# Designing an antibody against a DUF1934 protein

The target was a DUF1934 domain-containing protein from Limosilactobacillus gastricus.

Target sequence: MVLQQAVTVEVSSLIRQGNQQEEFAFQEPGQLVQMGNQKRYLRYVERQNELETPIQFRFDQDQVILSRHGQLRSTMVFDQHQATISKYPTVYGVIDLTVRTQDLKVTIDWLRGQGEVWIKYQLLNQGQLLGNYQIKLQFKA

Starting antibody Fv, numbered sequentially along each chain: VH: EVQLVQSGAEVKKPGESLKISCKGSGYSFTNAYIGWVRQMPGKGLEWMGIIKMSDSDTRYSPSFQGQVTISADKSISTAYLQWSSLKASDTAMYYCARSETDDFEFDFWGQGTLVTVSS VL: DIQMTQSPSSLSASVGDRVTITCRASQSIVIALNWYQQKPGKAPKLLIYAADILESGVPSRFSGSGSGTDFTLTISSLQPEDFATYYCQQVDDYPLTFGQGTKVEVK

In silico complex, binder last:
Amino acid sequence: MVLQQAVTVEVSSLIRQGNQQEEFAFQEPGQLVQMGNQKRYLRYVERQNELETPIQFRFDQDQVILSRHGQLRSTMVFDQHQATISKYPTVYGVIDLTVRTQDLKVTIDWLRGQGEVWIKYQLLNQGQLLGNYQIKLQFKA
Amino acid sequence: EVQLVQSGAEVKKPGESLKISCKGSGYSFTNAYIGWVRQMPGKGLEWMGIIKMSDSDTRYSPSFQGQVTISADKSISTAYLQWSSLKASDTAMYYCARSETDDFEFDFWGQGTLVTVSS
Amino acid sequence: DIQMTQSPSSLSASVGDRVTITCRASQSIVIALNWYQQKPGKAPKLLIYAADILESGVPSRFSGSGSGTDFTLTISSLQPEDFATYYCQQVDDYPLTFGQGTKVEVK
């Protein structure tokens, strides 16, 4: 059985890199998608500074997979049980970023089309901490 | 840069065995999926089956189940398609294609391996 | 098995035409649909995935739409390099079946 629902997505992001901290908050229309009872997604388009970037979150049992479909596609896997590697393409080749997930909470009522996702993580390059990051998603049909 | 390089064209007789390869480079294939697609002369694309490189989990189209073997050697980033006894009807172009995840967006394809089976 | 039916099987068009190709699934696949372009002697090229997302490097004249069972590929203004065969593929459930193809020929 498959389910597709329109939702309003509220996104909050916190970025801490060195001595700098940035916060972003926005609201976008989006969709909750459930396919084959095994694959579950939140999709929306991030609109910032005249750029439109399709965003997809995939919710697996113990992982959340964030895909950004801009001019350069990137994927991050959030897993509390182990660090993961994000392969980030650049003009000089693929850079391996280590994603260390500190907190991952996913509460989604698929029948009512509402939920909350909280992700706290770090990015490292060759063992060096690049920053601390938080993403909060709230959505309602 | 991601590339899938397939083994070269093959000319075989009915009853012979064959194993063709699809080698990936420029990207980690550890969690990738490699699908195999047949295209008979003048015909459309047919999905044959797929293998997950990390654990060799393999799924076949019912039309190809028992007719071919799909396997992998992840240490060299290579997937294989194999026949134990070729038939003239196996004459076709065979493609491999990669998806990073089981969302199955096949974004990179091999160049194809032409297999000709005739006496 | 999910059957994919493309329409038309072939069409003739001129440069500058708007071209529309449809694909129908035998059961709902929600948005699990890819579109490919194939030129003679070449491997297929992914154009669109998840029904409506353009693959990196694909010209914006290509667009996809639809969900459920009925899907459409549109070329807003056909270019000389767009004469090719187009395939849809469902990726919702095994086997990951292709449509029969649509050949776009010069008029």

Every structure and binding outcome here was predicted, and none was measured.

## The CDR-H3 acids and their surroundings

The first candidate combined heavy-chain Asp102Lys and Asp103Asn with light-chain Ile31Val and Glu55Asp. It scored far below the starting design. Both aspartates had formed salt bridges with target Arg58, while Asp102 also made a backbone hydrogen bond with target Lys39. The model could not place the variant confidently, plausibly because this basic patch now faced a positive charge.

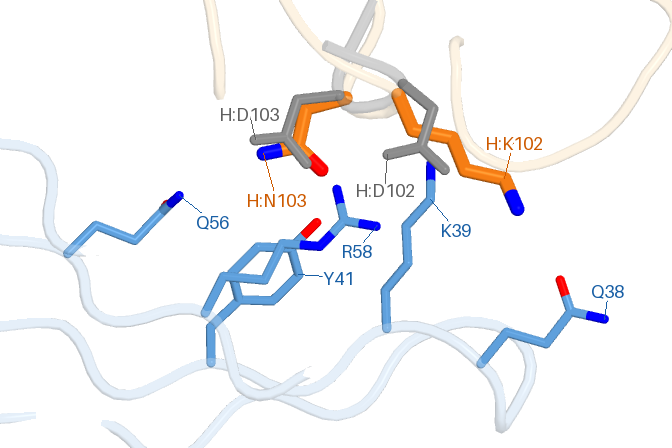
Heavy-chain Asp102Lys and Asp103Asn overlaid on the earlier pose near target Lys39, Tyr41 and Arg58, with old side chains gray, new ones orange and target residues blue. Each close-up shows one of several predicted models, with close polar atoms joined by dashes; a bond that most other predictions lack is treated as absent in the text.

Heavy-chain Phe104Ser with Glu105Asp was predicted to be strongly deleterious. Phe104 had no consistent target contact, but Glu105 had paired with target Arg73. Aspartate keeps the charge with less reach, though without a reliable pose neither swap could be blamed.

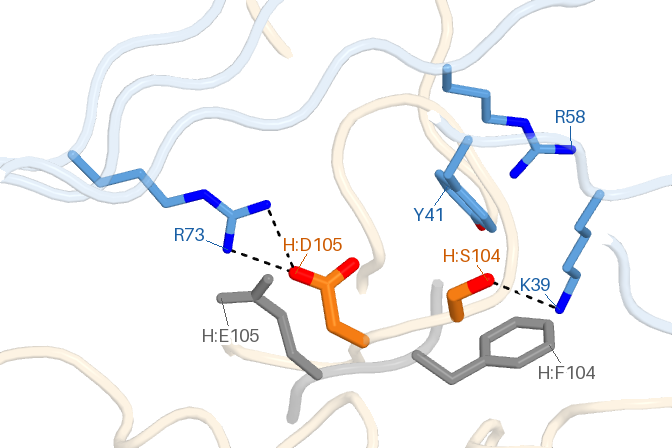
Heavy-chain Phe104Ser and Glu105Asp with target Lys39, Tyr41, Arg58 and Arg73.

Next came heavy-chain Asp102Lys and Glu105Lys with light-chain Ile29Val and Tyr49Leu, a candidate far less likely to bind, by the model. Lysines replaced the acidic partners of target Arg58 and Arg73, suggesting repulsion. Leucine also could not reproduce the hydrogen bond from Tyr49 to target His69.

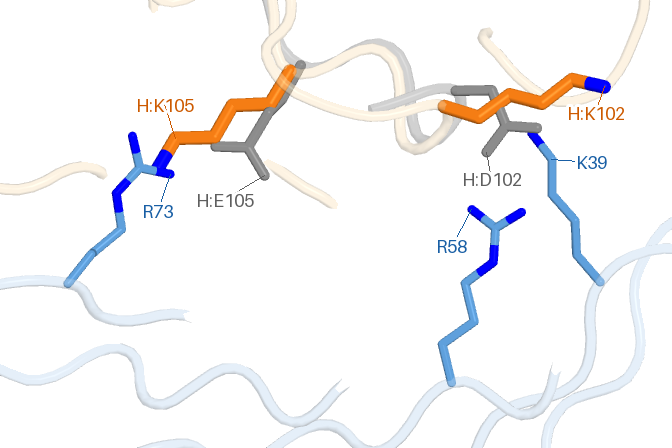
Heavy-chain Asp102Lys and Glu105Lys on the earlier pose, beside target Lys39, Arg58 and Arg73.

Heavy-chain Ser28Thr plus light-chain Ile31Leu was predicted to be neutral, so the starting design remained the incumbent. Ile31 had rested against target Val33 and Arg43, whereas leucine lay against Gln4 and Val33. Thr28 grazed target Lys87, and light-chain Asp92 gained a hydrogen bond to the backbone of target Gly36.

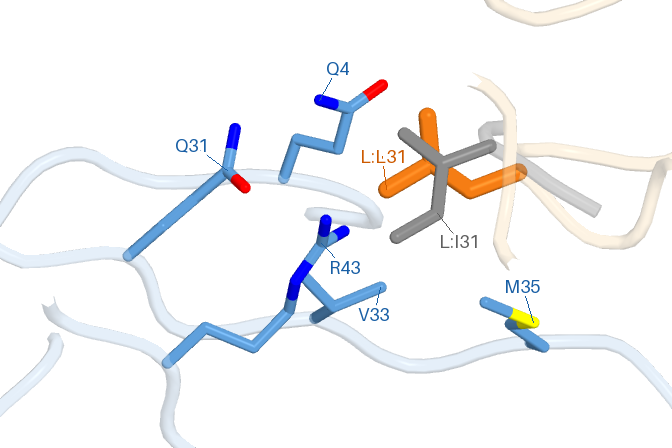
Light-chain Ile31Leu among target Gln4, Val33, Met35 and Arg43.

A candidate carrying heavy-chain Ser28Gly and Asp102Asn with light-chain Asp92Gly scored below the incumbent. Its placement was uncertain. Asparagine resembles aspartate in shape but cannot form a salt bridge with target Arg58, hinting that charge mattered, although the glycines may also have loosened their loops.

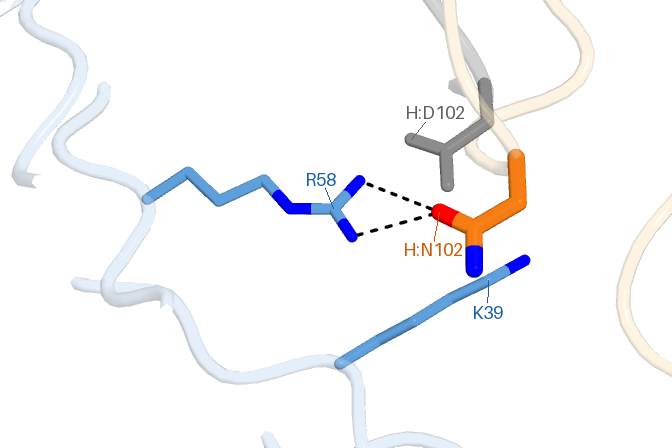
Heavy-chain Asp102Asn beside target Lys39 and Arg58.

With heavy-chain Asp103Thr and light-chain Ser28Val and Tyr49Gln, the design scored far below the incumbent. Asp103 had lain against target Tyr41, hydrogen-bonded to it and paired with Arg58. Uncharged, branched threonine was probably a poor substitute, but no trustworthy pose emerged to confirm that.

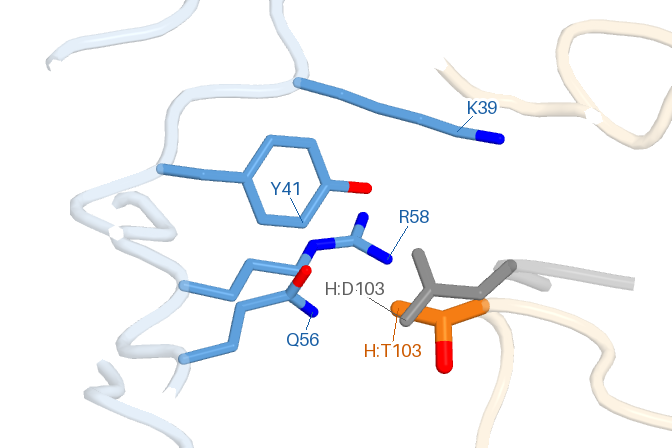
Heavy-chain Asp103Thr with target Lys39, Tyr41, Gln56 and Arg58.

## Around target His69, Arg73 and Met35

Heavy-chain Ser28Thr returned alongside light-chain Tyr49Met. The pair scored far above the incumbent and replaced it. At this framework position, methionine gave up the hydrogen bond to target His69 but still nestled against it, and light-chain Ile53 gained packing with target Pro54. A flexible side chain may have let the surfaces settle together. Thr28 again only brushed target Lys87, though neither swap was tested alone.

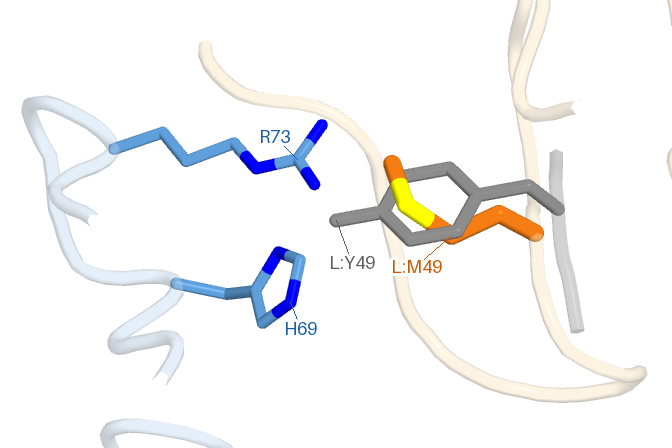
Light-chain Tyr49Met near target His69 and Arg73.

Heavy-chain Glu105Tyr with light-chain Val91Thr and Asp92Glu was predicted to be beneficial, and all three were carried forward. Position 105 traded its salt bridge with target Arg73 for a hydrogen bond to Gln56. In CDR-L3, Asp92 had only skimmed target Met35, while the longer glutamate packed against it and hydrogen-bonded to the Gly36 backbone. That reach may have helped; position 91 had no stable contact before or after.

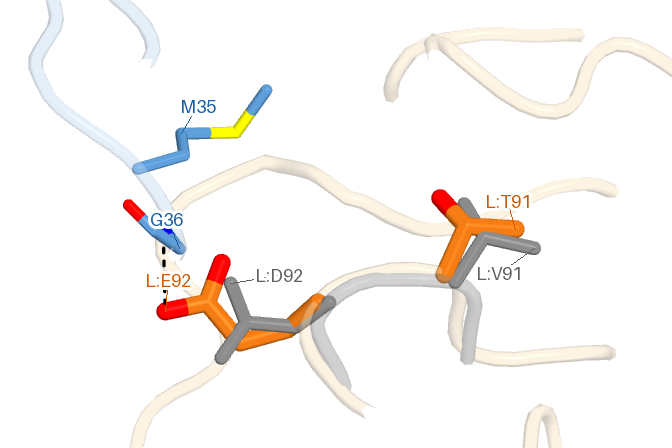
Light-chain Asp92Glu and Val91Thr beside target Met35 and Gly36.

Light-chain Met49Glu and Ser56Ala together scored below the new incumbent. Glu49 stayed against target His69 and added a salt bridge with Arg73, while Ala56 packed against target Gln71, which serine had only grazed. Heavy-chain Glu100 and Tyr105 also gained contacts, but light-chain Glu92 lost its packing with target Met35. These mostly favorable-looking changes did not explain the drop.

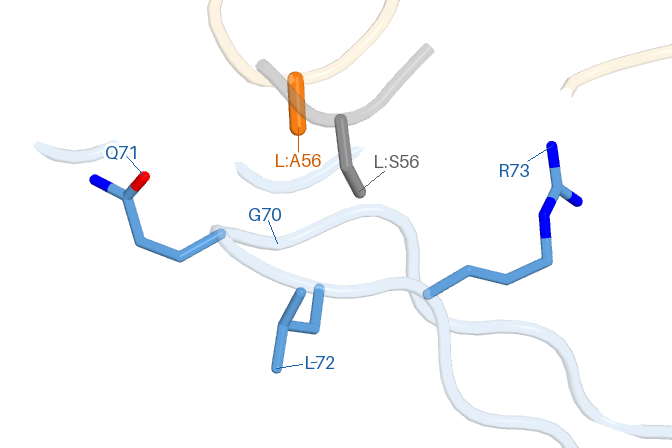
Light-chain Ser56Ala by the target loop from Gly70 to Arg73.

## CDR-H3 and the light-chain loops

Heavy-chain Asp102Phe and Phe104Leu, joined by light-chain Glu55Tyr and Glu92Met, made a candidate far less likely to bind, by the model. The swaps removed acids that had engaged target Arg58, Arg73 and the Gly36 backbone. No dependable pose remained, perhaps because largely nonpolar replacements suited those polar partners poorly.

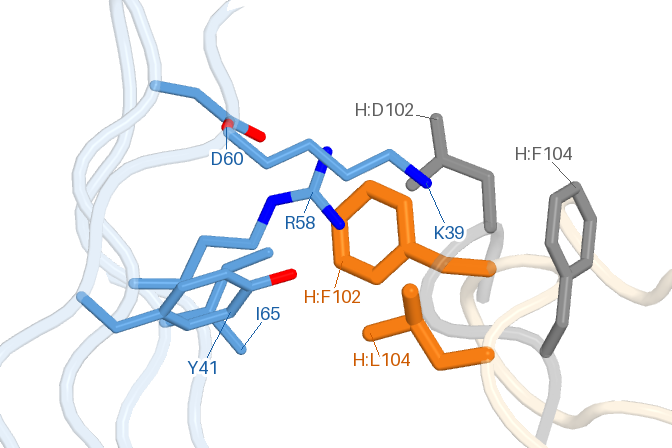
Heavy-chain Asp102Phe and Phe104Leu on the earlier pose, near target Lys39, Tyr41 and Arg58.

Heavy-chain Tyr105Phe with light-chain Val30Ile, Ile31Val and Ala32Asn was predicted to be highly deleterious. All three CDR-L1 residues had packed against target Met35, with Val30 also reaching Leu3 and Ile31 reaching Val33. Reshaping this nonpolar cluster and adding a polar amide may have spoiled the fit. Phenylalanine also lacked the hydroxyl for bonding to target Gln56, and the pose was unresolved.

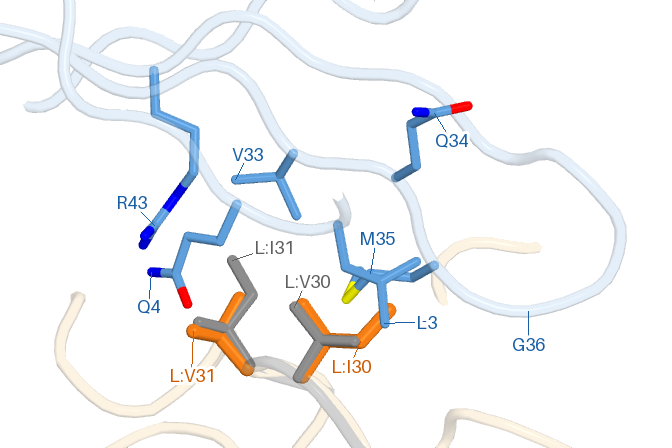
Light-chain Val30Ile and Ile31Val on the earlier pose, facing target Leu3, Val33 and Met35.

The combination of heavy-chain Asp103Gln and Phe104Leu with light-chain Ile53Val and Ser56Thr scored far below the incumbent. It could not be positioned confidently. Glutamine removed the charge facing target Arg58, and valine shortened a side chain that had touched target Pro54 and His69; either could have contributed.

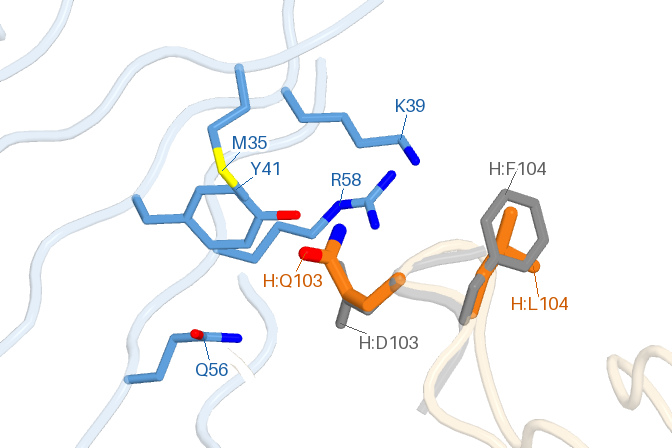
Heavy-chain Asp103Gln and Phe104Leu on the earlier pose, near target Lys39, Tyr41 and Arg58.

Four heavy-chain swaps, Ala32Asp, Phe104Gly, Tyr105Phe and Phe106Leu, produced a candidate more likely to bind, by the model, and it became the incumbent. None of the new residues touched the target consistently. The hydrogen bond to target Gln56 vanished, as did the backbone bond between heavy-chain Asp102 and target Lys39.

The gains lay elsewhere: heavy-chain Glu100 hydrogen-bonded to target Thr75, heavy-chain Asp107 packed against target Arg73, and light-chain Ser56 bonded to the target Gly70 backbone. Glycine and a smaller leucine may have let CDR-H3 reseat itself.

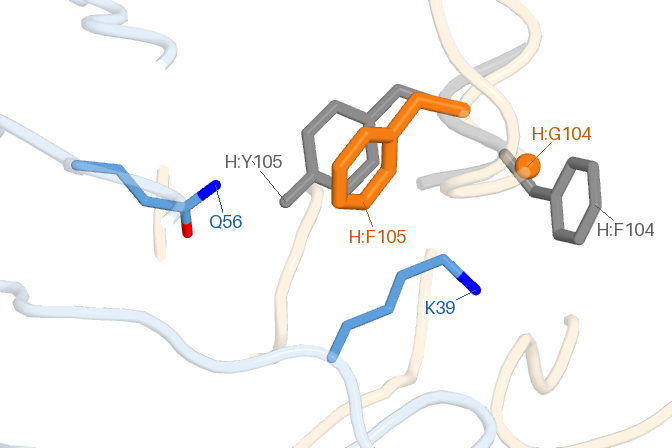
Heavy-chain Tyr105Phe and Phe104Gly with target Lys39 and Gln56.

Heavy-chain Tyr27His and Asp102Ser plus light-chain Val30Trp and Ile53Phe scored far below this incumbent. Serine could not keep the salt bridges from Asp102 to target Lys39 and Arg58, and histidine altered the ring resting on target Lys87. The bulky aromatics may have crowded target Met35 and Pro54, although no credible pose was available to check.

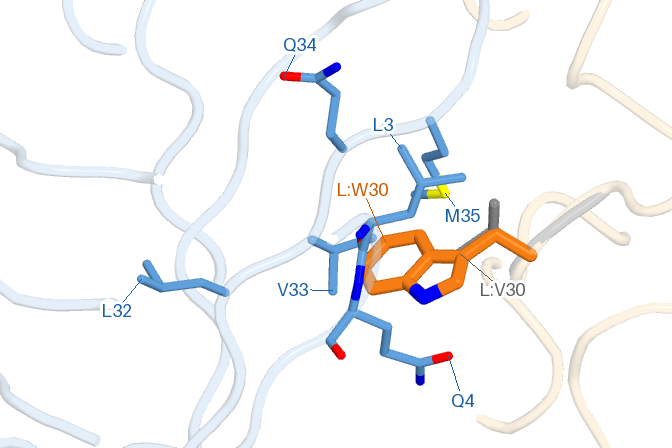
Light-chain Val30Trp on the earlier pose, near target Leu3, Gln4 and Met35.

## The target loops at Arg73 and Gly36

Heavy-chain Thr28Ser and Asp107Glu were together predicted to be strongly deleterious. Glu107 kept the salt bridge with target Arg73 but lost the packing against it, while Ser28 lightly touched the target around Lys87. Light-chain Ser56 lost its packing with target Leu72, and light-chain Glu92 its backbone bond with target Asn37. The longer acid may have shifted the fit, though its effect was not isolated.

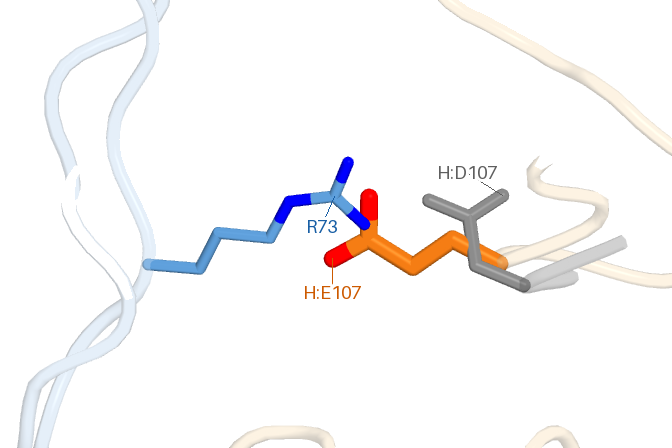
Heavy-chain Asp107Glu beside target Arg73.

Light-chain Ile31Leu, Ala50Gln, Ser56Lys and Glu92Tyr left the design far less likely to bind, by the model. Lys56 lost serine's hydrogen bonds to the backbone of target Gly70 and Arg73. Tyr92 kept packing against target Met35 but lost the bonds to Gly36 and Asn37. Gln50 exchanged a backbone bond with target Arg43 for contacts with Met35 and Gln56, and Leu31 moved off Met35. The new contacts apparently could not make up for the lost backbone bonds.

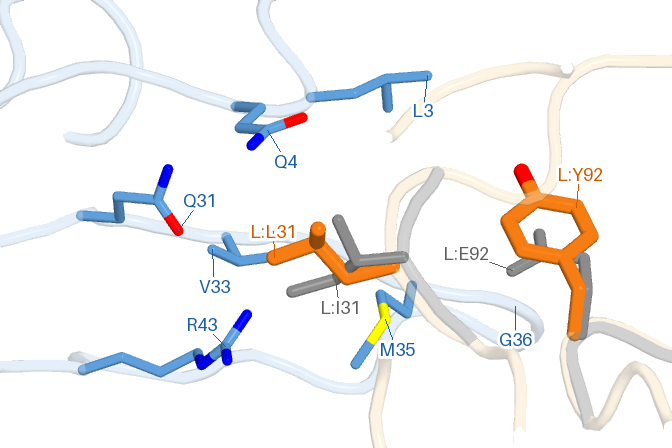
Light-chain Ile31Leu and Glu92Tyr around target Val33, Met35, Gly36 and Arg43.

Heavy-chain Asp32Pro, Met53Leu and Asp107Glu with light-chain Met49Tyr scored far below the incumbent. The first two positions had no regular target contact, while the others had packed against target Arg73 and His69. Restoring the rigid tyrosine and lengthening the acid may have disturbed that region, but the model found no convincing pose.

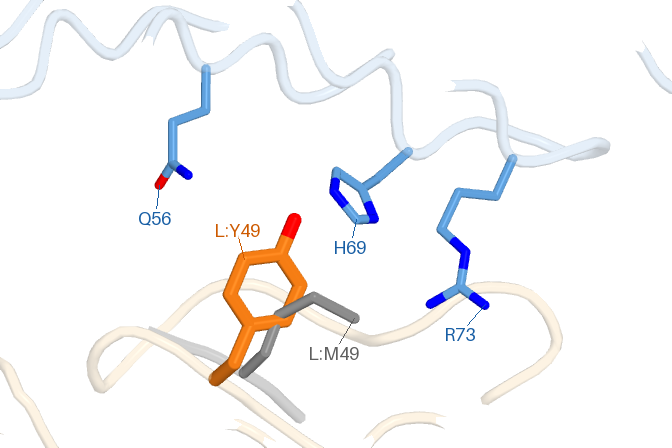
Light-chain Met49Tyr near target Gln56, His69 and Arg73.

## What this target wants

The best design carried heavy-chain Ser28Thr, Ala32Asp, Phe104Gly, Glu105Phe and Phe106Leu, with light-chain Tyr49Met, Val91Thr and Asp92Glu. It scored far above the start, with a confidently predicted interface.

Final sequence: VH: EVQLVQSGAEVKKPGESLKISCKGSGYTFTNDYIGWVRQMPGKGLEWMGIIKMSDSDTRYSPSFQGQVTISADKSISTAYLQWSSLKASDTAMYYCARSETDDGFLDFWGQGTLVTVSS VL: DIQMTQSPSSLSASVGDRVTITCRASQSIVIALNWYQQKPGKAPKLLIMAADILESGVPSRFSGSGSGTDFTLTISSLQPEDFATYYCQQTEDYPLTFGQGTKVEVK

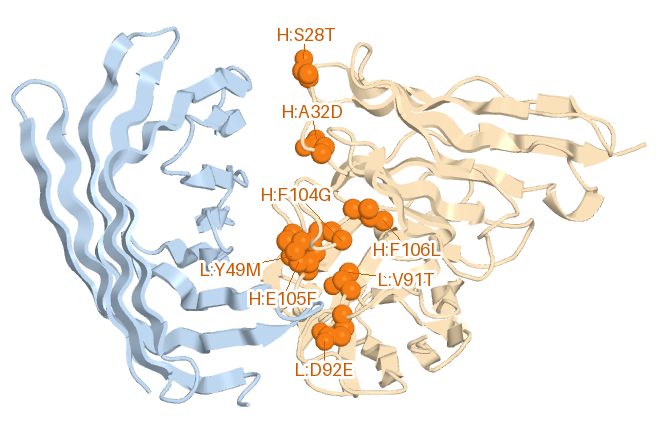
The final complex, with the target pale blue, the binder pale orange and side chains that differ from the start as orange spheres.

The predictions favored acids facing the target's basic residues: heavy-chain Asp102 and Asp103 at the Lys39, Tyr41 and Arg58 patch, light-chain Asp52 at Arg43, and heavy-chain Glu100 and Asp107 with light-chain Glu55 at Arg73.

They also favored modest nonpolar side chains: light-chain Val30, Ile31 and Ala32 around target Met35, and light-chain Met49 and Ile53 at target His69. Light-chain Ser56 and Glu92 supplied hydrogen bonds to the target's loop backbones, and heavy-chain Tyr27 rested on target Lys87.

The predictions argued against removing the charge at heavy-chain 102 or 103, lengthening heavy-chain Asp107, or enlarging light-chain 30 and 56, although each was tested only alongside other swaps. An extra salt bridge was no guarantee of improvement, and residues with no direct contact appeared able to shape the fit.